The binder covers a stretch of β-sheet and the side of a neighbouring helix on a bacterial dodecin domain-containing protein, a surface that mixes aliphatic and charged side chains. All structures and binding outcomes here are computed predictions, not measurements.

Target sequence: MSIAKVIEVIAEGDSLEGAVEAAVRDTGRTVREIKQVYVEGIQALVEDNRVVKYRINAKVTFVVE

Starting antibody Fv: VH: QVQLVQSGAEVKKPGASVKVSCKASGYTFTKYLIHWVRQAPGQGLEWMGRILTNNFNIKYAPRLQDRVTMTRDTSTSTVYMELSSLRSEDTAVYYCARQYALTISSLFKEIYWGQGTTVTVSS VL: DVVMTQSPLSLPVTLGQPASISCKSSQSLDLGEDDTLLNWFQQRPGQSPRRLIYKASNRDSGVPDRFSGSGSGTDFTLKISRVEAEDVGVYYCMQILNLTWTFGQGTRLEIK

A model of the two together, with the target as the first chain:
Amino acid sequence: MSIAKVIEVIAEGDSLEGAVEAAVRDTGRTVREIKQVYVEGIQALVEDNRVVKYRINAKVTFVVE
Amino acid sequence: QVQLVQSGAEVKKPGASVKVSCKASGYTFTKYLIHWVRQAPGQGLEWMGRILTNNFNIKYAPRLQDRVTMTRDTSTSTVYMELSSLRSEDTAVYYCARQYALTISSLFKEIYWGQGTTVTVSS
Amino acid sequence: DVVMTQSPLSLPVTLGQPASISCKSSQSLDLGEDDTLLNWFQQRPGQSPRRLIYKASNRDSGVPDRFSGSGSGTDFTLKISRVEAEDVGVYYCMQILNLTWTFGQGTRLEIK
Repeated sequence: MSIAKVIEVIAEGDSLEGAVEAAVRDTGRTVREIKQVYVEGIQALVEDNRVVKYRINAKVTFVVE
Repeated sequence: QVQLVQSGAEVKKPGASVKVSCKASGYTFTKYLIHWVRQAPGQGLEWMGRILTNNFNIKYAPRLQDRVTMTRDTSTSTVYMELSSLRSEDTAVYYCARQYALTISSLFKEIYWGQGTTVTVSS
Repeated sequence: DVVMTQSPLSLPVTLGQPASISCKSSQSLDLGEDDTLLNWFQQRPGQSPRRLIYKASNRDSGVPDRFSGSGSGTDFTLKISRVEAEDVGVYYCMQILNLTWTFGQGTRLEIK
């Protein structure tokens, strides 16, 4: 029986797209059949008045057989 | 060496607030969650919440969310836990503990604990 | 909310004999086949907790091989093959789903 599960992760990247891709890539090392990512929050990390990183709170939905 | 050093013991009256500090050294401070866990005398461990970043990556235990505030000072590598409206049942040892935040695979990295801070709430 | 239930809560053991502690969770702690979000901690009297086991069955660095963990899904066991005097303390299972922690009630191990 397939069950949808949701796990909360924190991920970073050099861009917003990169942070989302990092969340998917990291979660995909542990689970299969990732279906969606809901981004709950976005933080830009700033050094010397420049954005150097994006950090996200995300909920990753996947299917477990 | 990774170290978490907590502030000293506190004695408080009911209705007051307490603010416990946890100073981190020996690692990159900004990538680790700090959890707070308390233990009343003779009782088990109770998770209070955790923080990575002020006003963003914070979660509190539902039972305590109305009274607990966690903040972080990156310049001093220190996390604070403040508990308000103290009651006698808040008498406990309060621990901070470190967990890596940024990958599922890293959830299993070593967890380091502070030495504990005794808070006594008495009339 | 994940509920963690340990048994027994009190465990008197004769020195040199085995000990076994059970932990049950209200929902599966498995992520895929190989990663189970279950830790075991030891707390000696007057000390901070110390992790013994991660991923339900992996010993942490410096943990003696007399400690072992097993189980998956919702049912987990910590075993000590031969109890030593230094093993006195309270043992907790803990889940780490969604970057939150829930502890079991604790099992007090004592030498009788």

Numbering is sequential along each chain. Binder residues always carry VH or VL; residues without a chain label are the target's.

Mutant 1 combines VH L102→F, VL G32→S and VL I96→L. The leucine rests on I10 and E12, the glycine grazes T30 and V31, and the isoleucine has no stable contact. Against the starting design, predicted binding is judged about equivalent, so the start remains the working design. The phenylalanine adds A11 and R55, the serine skims T30, and VH K31 pairs with E12. VL L31 loses I7 and F62, possibly offsetting those gains.

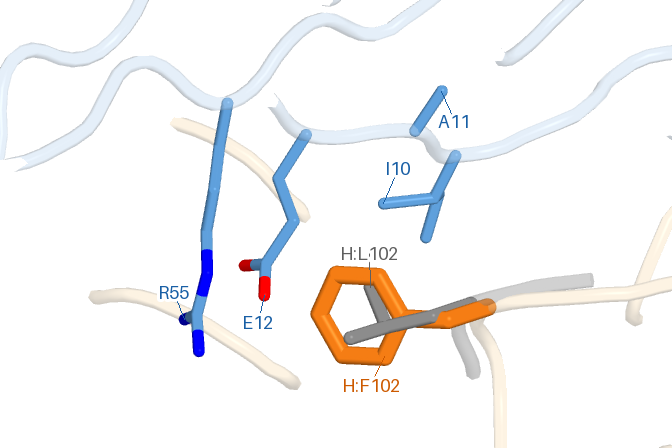
VH L102→F, with the old side chain gray, the new one orange, and target residues I10, A11, E12 and R55 blue. Throughout, dashed lines are the polar contacts of just the one model drawn; a bond that most other predictions lack is treated as absent in the text.

Mutant 2 joins VH T30→D to VH L102→F and VL I96→L. The threonine has a backbone hydrogen bond to R55. The modelled binder probably holds about as tightly, and nothing is kept. The aspartate adds a salt bridge to R55, which the phenylalanine also reaches. Losses may balance this: VH F56 leaves G41, and VH N57 loses its hydrogen bond to target N57.

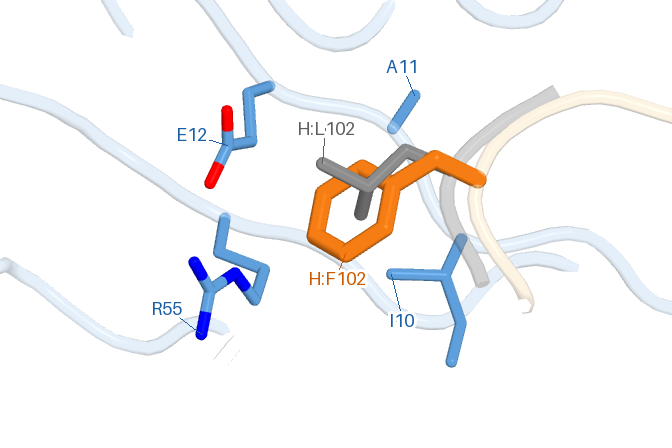
VH L102→F beside target I10, A11, E12 and R55.

Mutant 3 carries VH N57→G, VH L102→F and VH I104→L. The asparagine touches I10 and hydrogen-bonds to target N57; the isoleucine lies against I7, V9, T27 and T30, with a backbone bond to D26. Predicted affinity exceeds that of the start, making this the working design. The glycine only brushes I10, the phenylalanine spans I10, A11, E12 and R55, and the leucine retains I7, V9 and T27. VH K31 gains E12, VH T53 bonds to Q43, and VH F56 reaches R55. Glycine may let CDR-H2 settle against the sheet, though its effect is not isolated.

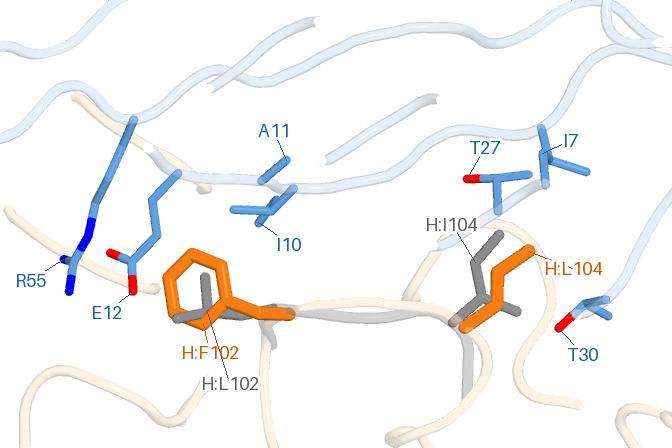
VH I104→L and VH L102→F among target I7, I10, E12, T27 and R55.

Mutant 4 makes VH T30→D, VH F56→R and VL L97→I. The threonine bonds to R55, the phenylalanine covers I42, Q43, R55, I56 and N57, and the leucine grazes I7. The variant shows far poorer predicted binding and is dropped. No reliable bound arrangement emerges. Replacing a broadly packed ring with a positive charge near R55 is a plausible cause.

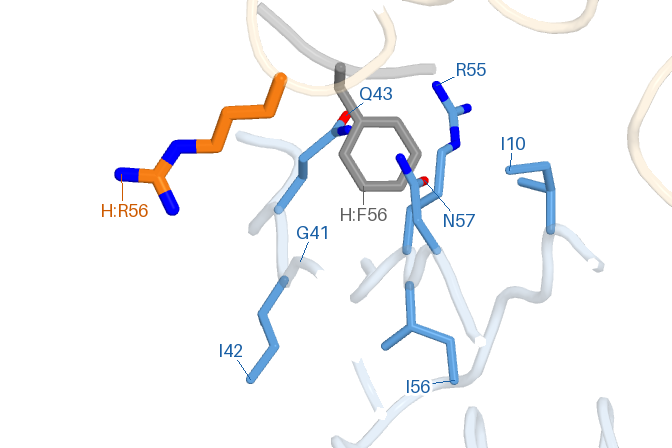
VH F56→R near target I42, Q43, R55 and N57.

Mutant 5 introduces VH K31→D, VH R50→E and VH G57→A. The lysine and arginine form salt bridges with E12 and E8 respectively, and the glycine brushes I10. Compared with the working design, computed binding is much worse, and the mutant is discarded. Its placement is uncertain, but both charge reversals would put acids opposite target glutamates, likely turning attraction into repulsion.

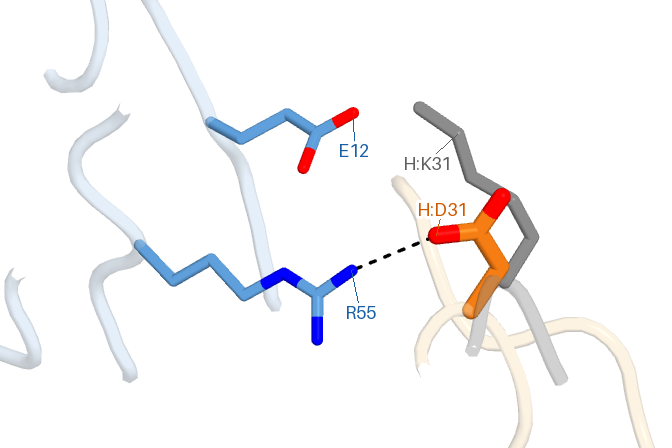
VH K31→D with target E12 and R55.

Mutant 6 combines VH T53→S, VH G57→A and VL G32→S. The threonine hydrogen-bonds to Q43; the VH glycine skims I10, and the VL glycine T30 and V31. The binder is expected to hold about as tightly, so the working design stands. VH S53 bonds to R55 instead, and VH N54 picks up Q43, while VH K59 loses its salt bridge to E8. These small side chains seem tolerated together.

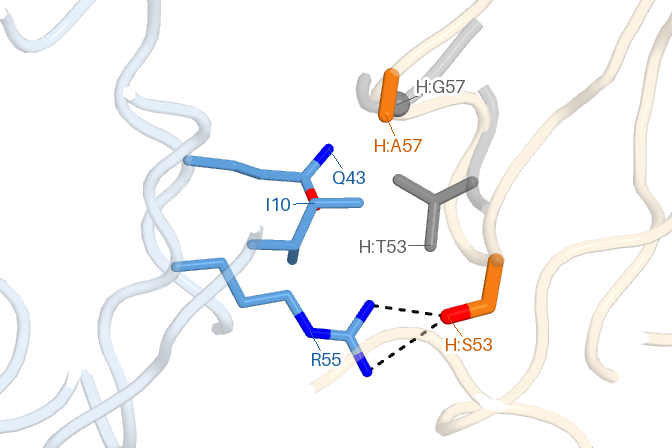
VH T53→S and VH G57→A beside target I10, Q43 and R55.

Mutant 7 carries VH A101→L, VH T103→H and VL N98→Y. The alanine grazes I10, the threonine rests on D26, and the asparagine lies against E8 and bonds to its backbone. Predicted affinity trails the working design's by a wide margin, and none is retained. The complex cannot be modelled confidently. All three side chains grow, so crowding is possible.

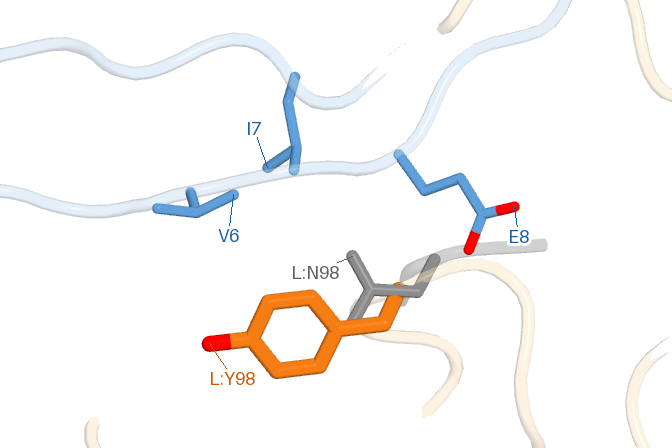
VL N98→Y beside target V6, I7 and E8.

Mutant 8 makes VH T30→D, VH F56→Q and VH F102→N. All three original residues touch R55, with the rings also covering the strands around Q43 and I10 respectively. The variant shows much poorer computed binding and is set aside. No dependable contacts can be read, but two polar amides probably cannot replace the broad packing of two aromatic rings.

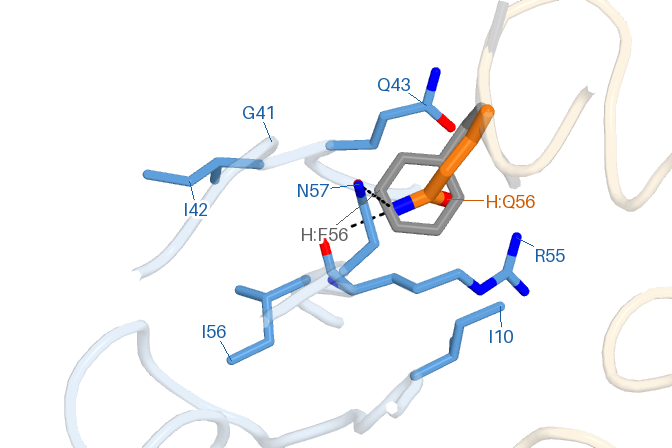
VH F56→Q near target I42, Q43, R55 and N57.

Mutant 9 introduces VH Q99→D, VH L104→I and VH S105→E. Only the leucine has lasting contacts, with I7, V9 and T27. Against the working design, predicted binding is judged worse, and the mutant is dropped. The isoleucine retains only T27; the glutamate pairs with R29 but sits near D26. Lost strand packing and repulsion between acids may outweigh the new salt bridge.

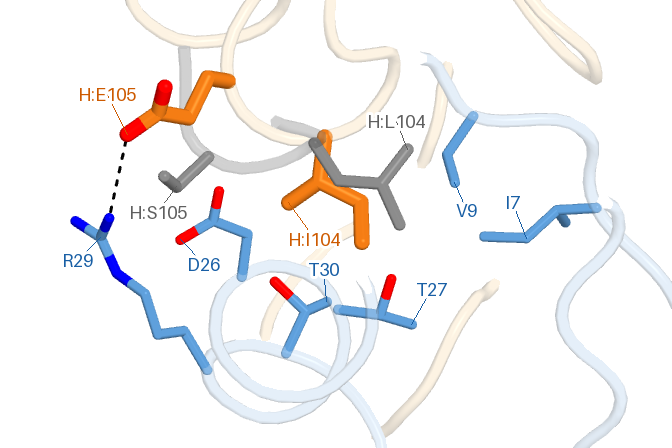
VH L104→I and VH S105→E among target I7, V9, D26, T27 and R29.

Mutant 10 combines VH T30→Q, VH L33→F and VL G32→L. The threonine bonds to R55, the leucine skims I10, and the glycine grazes T30 and V31. The modelled binder probably holds less tightly, so nothing carries forward. The VH replacements keep similar contacts, and VL L32 presses against T30 and V31. However, VL L31, VL N98 and VL L99 lose packing against I7, E8 and I10 respectively, suggesting that added bulk shifts VL on the sheet.

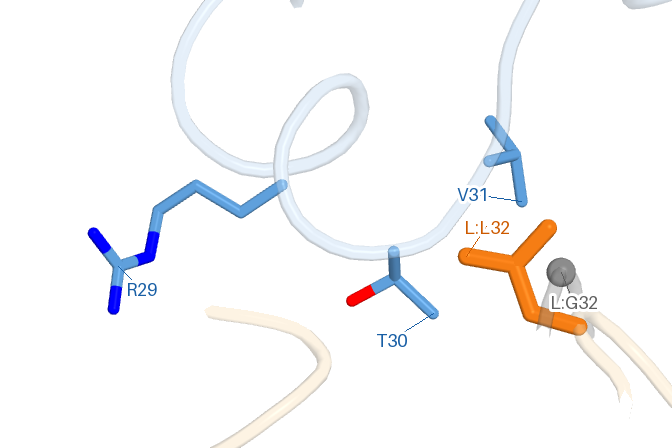
VL G32→L beside target R29, T30 and V31.

Mutant 11 carries VH F56→E, VH T103→H and VL L31→I. The ring covers the patch around Q43, the threonine meets D26, and the leucine touches I7, V31 and F62. Computed affinity falls far below that of the working design, which stays. No convincing complex emerges. Burying a charge in place of the ring could be costly, though the other substitutions may contribute.

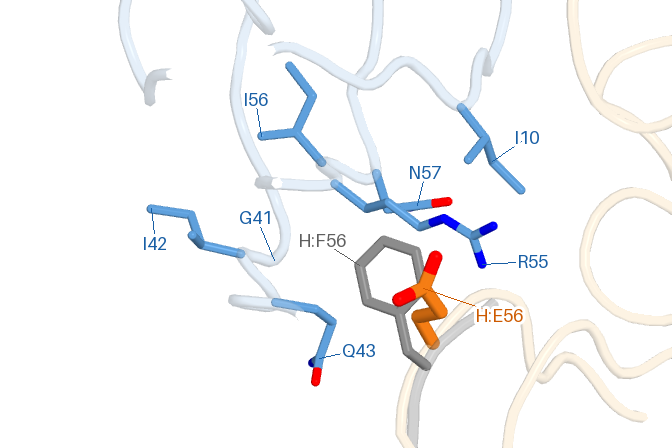
VH F56→E near target I42, Q43, R55 and N57.

Mutant 12 makes VH R50→H, VH F56→I and VL D35→G. The arginine pairs with E8, the ring lies across the Q43 patch, and the aspartate hydrogen-bonds to T30. The variant shows far weaker predicted binding and is discarded. Its position on the target is unresolved, perhaps because three separate anchors are disturbed at once.

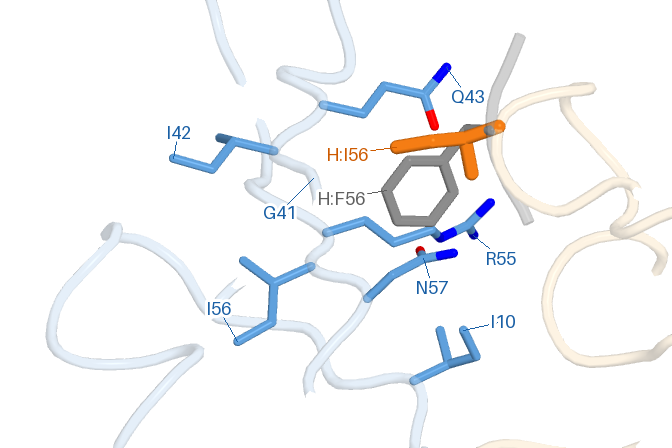
VH F56→I near target I42, Q43, R55 and N57.

Mutant 13 introduces VH T30→D, VH G57→N and VL G32→S. The threonine bonds to R55, while the glycines lightly touch I10 and the T30 region respectively. Computed binding is judged worse than the working design's, and none is kept. The aspartate pairs with R55, but the restored asparagine only grazes E8 and target N57. VH F56 loses I42 and R55, and VH T53 its Q43 bond, consistent with CDR-H2 preferring a small residue at VH 57.

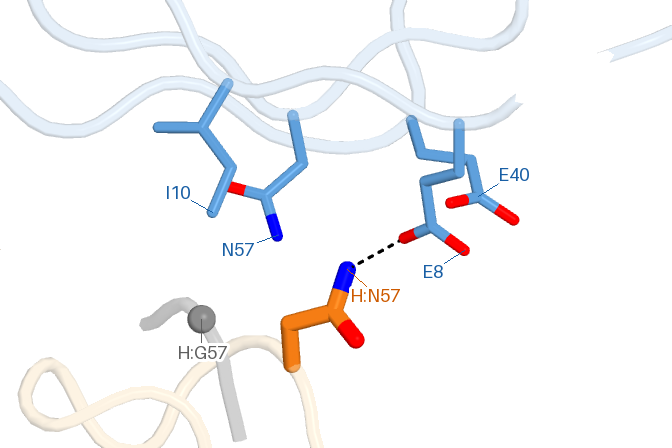
VH G57→N with target E8, I10, E40 and N57.

Mutant 14 combines VH T30→D, VH T53→S and VL G32→S. The threonines bond to R55 and Q43 respectively, and the glycine skims T30 and V31. The modelled binder probably holds more tightly and becomes the working design. VH D30 makes both a backbone bond and a salt bridge to R55, VH S53 keeps Q43, and VL S32 brushes T30. The acid may help, although VH K31 now approaches the positive K53 and R55. Each substitution has appeared before without a gain, so the combination seems to matter.

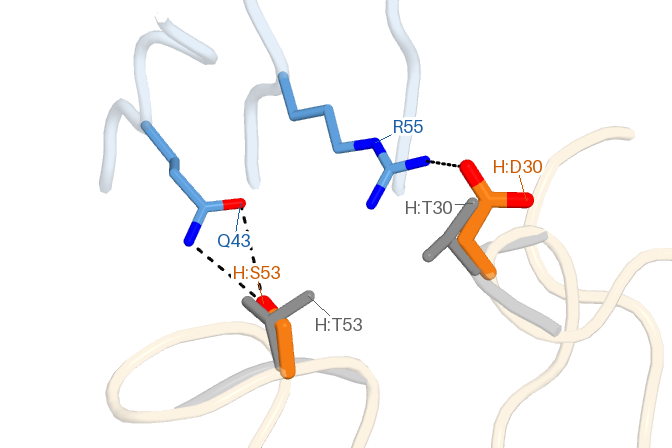
VH T30→D and VH T53→S beside target Q43 and R55.

Mutant 15 carries VH N54→D, VL I96→L and VL T100→P. The asparagine grazes Q43; neither VL residue has a persistent contact. Predicted affinity exceeds the working design's, and all three are adopted. The replacements add no contacts themselves. Elsewhere, VH L33 gains I10, VH L104 gains T30 and VL S28 bonds to K5, while VH T103 releases D26 and VL N98 releases E8. Proline may reshape CDR-L3, but the contacts do not clearly explain the gain.

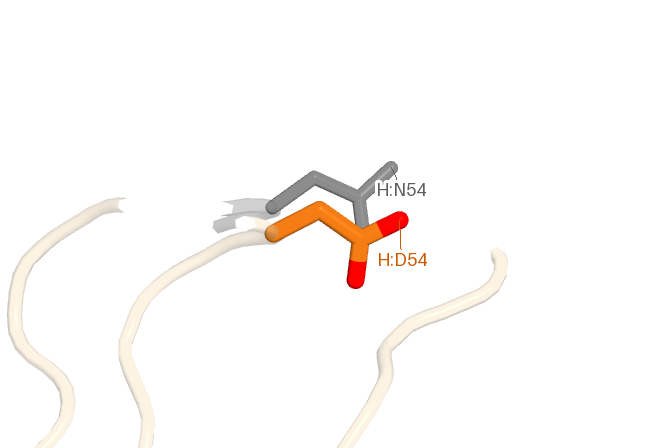
VH N54→D, with no target residue close enough to draw.

Mutant 16 makes VH F102→Y, VL D30→W and VL S32→D. The phenylalanine covers I10, A11, E12 and R55, the aspartate has a backbone bond to K5, and the serine skims T30. The variant shows poorer predicted binding and is dropped. The tyrosine hydrogen-bonds to R55 instead of packing there, the tryptophan meets V64, and the new aspartate rests on T30. Bonds to K5 from both VL 28 and VL 30 are lost, which may explain the decline.

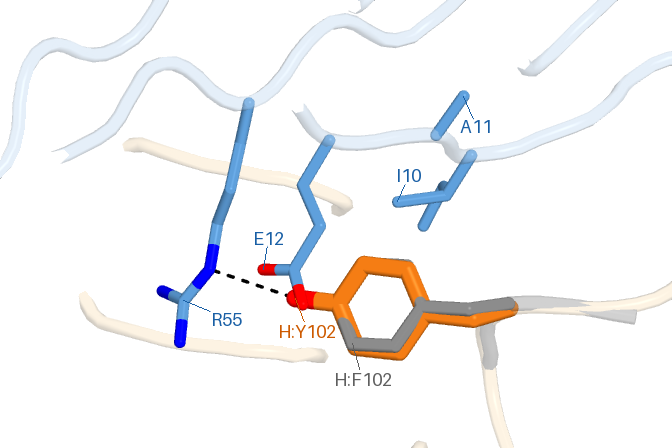
VH F102→Y beside target I10, A11, E12 and R55.

Mutant 17 introduces VH L33→M, VH F56→I and VL L99→R. The VH leucine touches I10, the ring spans G41–Q43 and R55–N57, and the VL leucine grazes E8. Against the working design, computed binding is judged far worse, and nothing is retained. The isoleucine reaches only Q43 and N57, while the methionine and arginine find no stable partner. VH D30 loses its salt bridge and VH S53 its hydrogen bond, suggesting that reduced packing loosens nearby polar contacts.

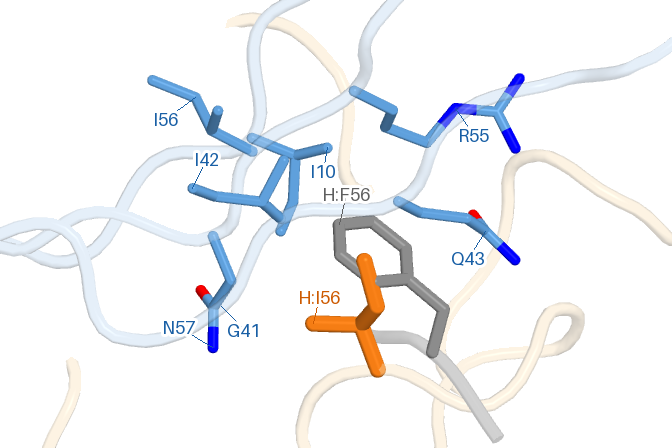
VH F56→I among target G41, I42, Q43, R55, I56 and N57.

The best design overall is mutant 15, carrying VH T30→D, T53→S, N54→D, N57→G, L102→F and I104→L, together with VL G32→S, I96→L and T100→P. Its predicted binding is far better than the start's, with moderate confidence in the modelled interface.

Final sequence: VH: QVQLVQSGAEVKKPGASVKVSCKASGYTFDKYLIHWVRQAPGQGLEWMGRILSDNFGIKYAPRLQDRVTMTRDTSTSTVYMELSSLRSEDTAVYYCARQYAFTLSSLFKEIYWGQGTTVTVSS VL: DVVMTQSPLSLPVTLGQPASISCKSSQSLDLSEDDTLLNWFQQRPGQSPRRLIYKASNRDSGVPDRFSGSGSGTDFTLKISRVEAEDVGVYYCMQLLNLPWTFGQGTRLEIK

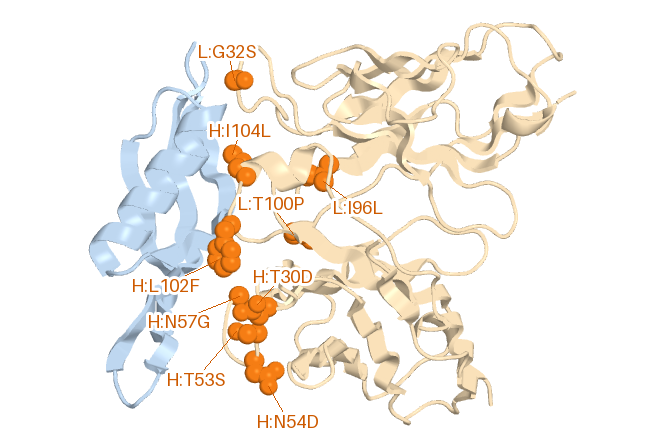
The final complex, with the target pale blue, the binder pale orange, and side chains that differ from the start as orange spheres.

The predictions favor broad hydrophobic packing on this target's sheet: phenylalanine at VH 56 across G41–Q43 and R55–N57, phenylalanine at VH 102 over I10–E12, and leucines at VH 33 and VH 52 against I10. Leucines at VH 104 and VL 31 extend that cover to where helix meets sheet. Around it they favor complementary charges, with VH D30 facing R55, VH K31 facing E12, and VH R50 and VH K59 facing E8. They also favor glycine at VH 57, a small hydroxyl side chain at VH 53 for Q43, and CDR-L1 hydrogen bonds to K5.

Because substitutions come in groups, these individual preferences remain inferences. The most consistent warning is that every mutant replacing VH F56 is predicted to bind far worse. The predictions also argue against acids opposite E8, E12 or D26, and against adding several bulky side chains to the contact loops at once.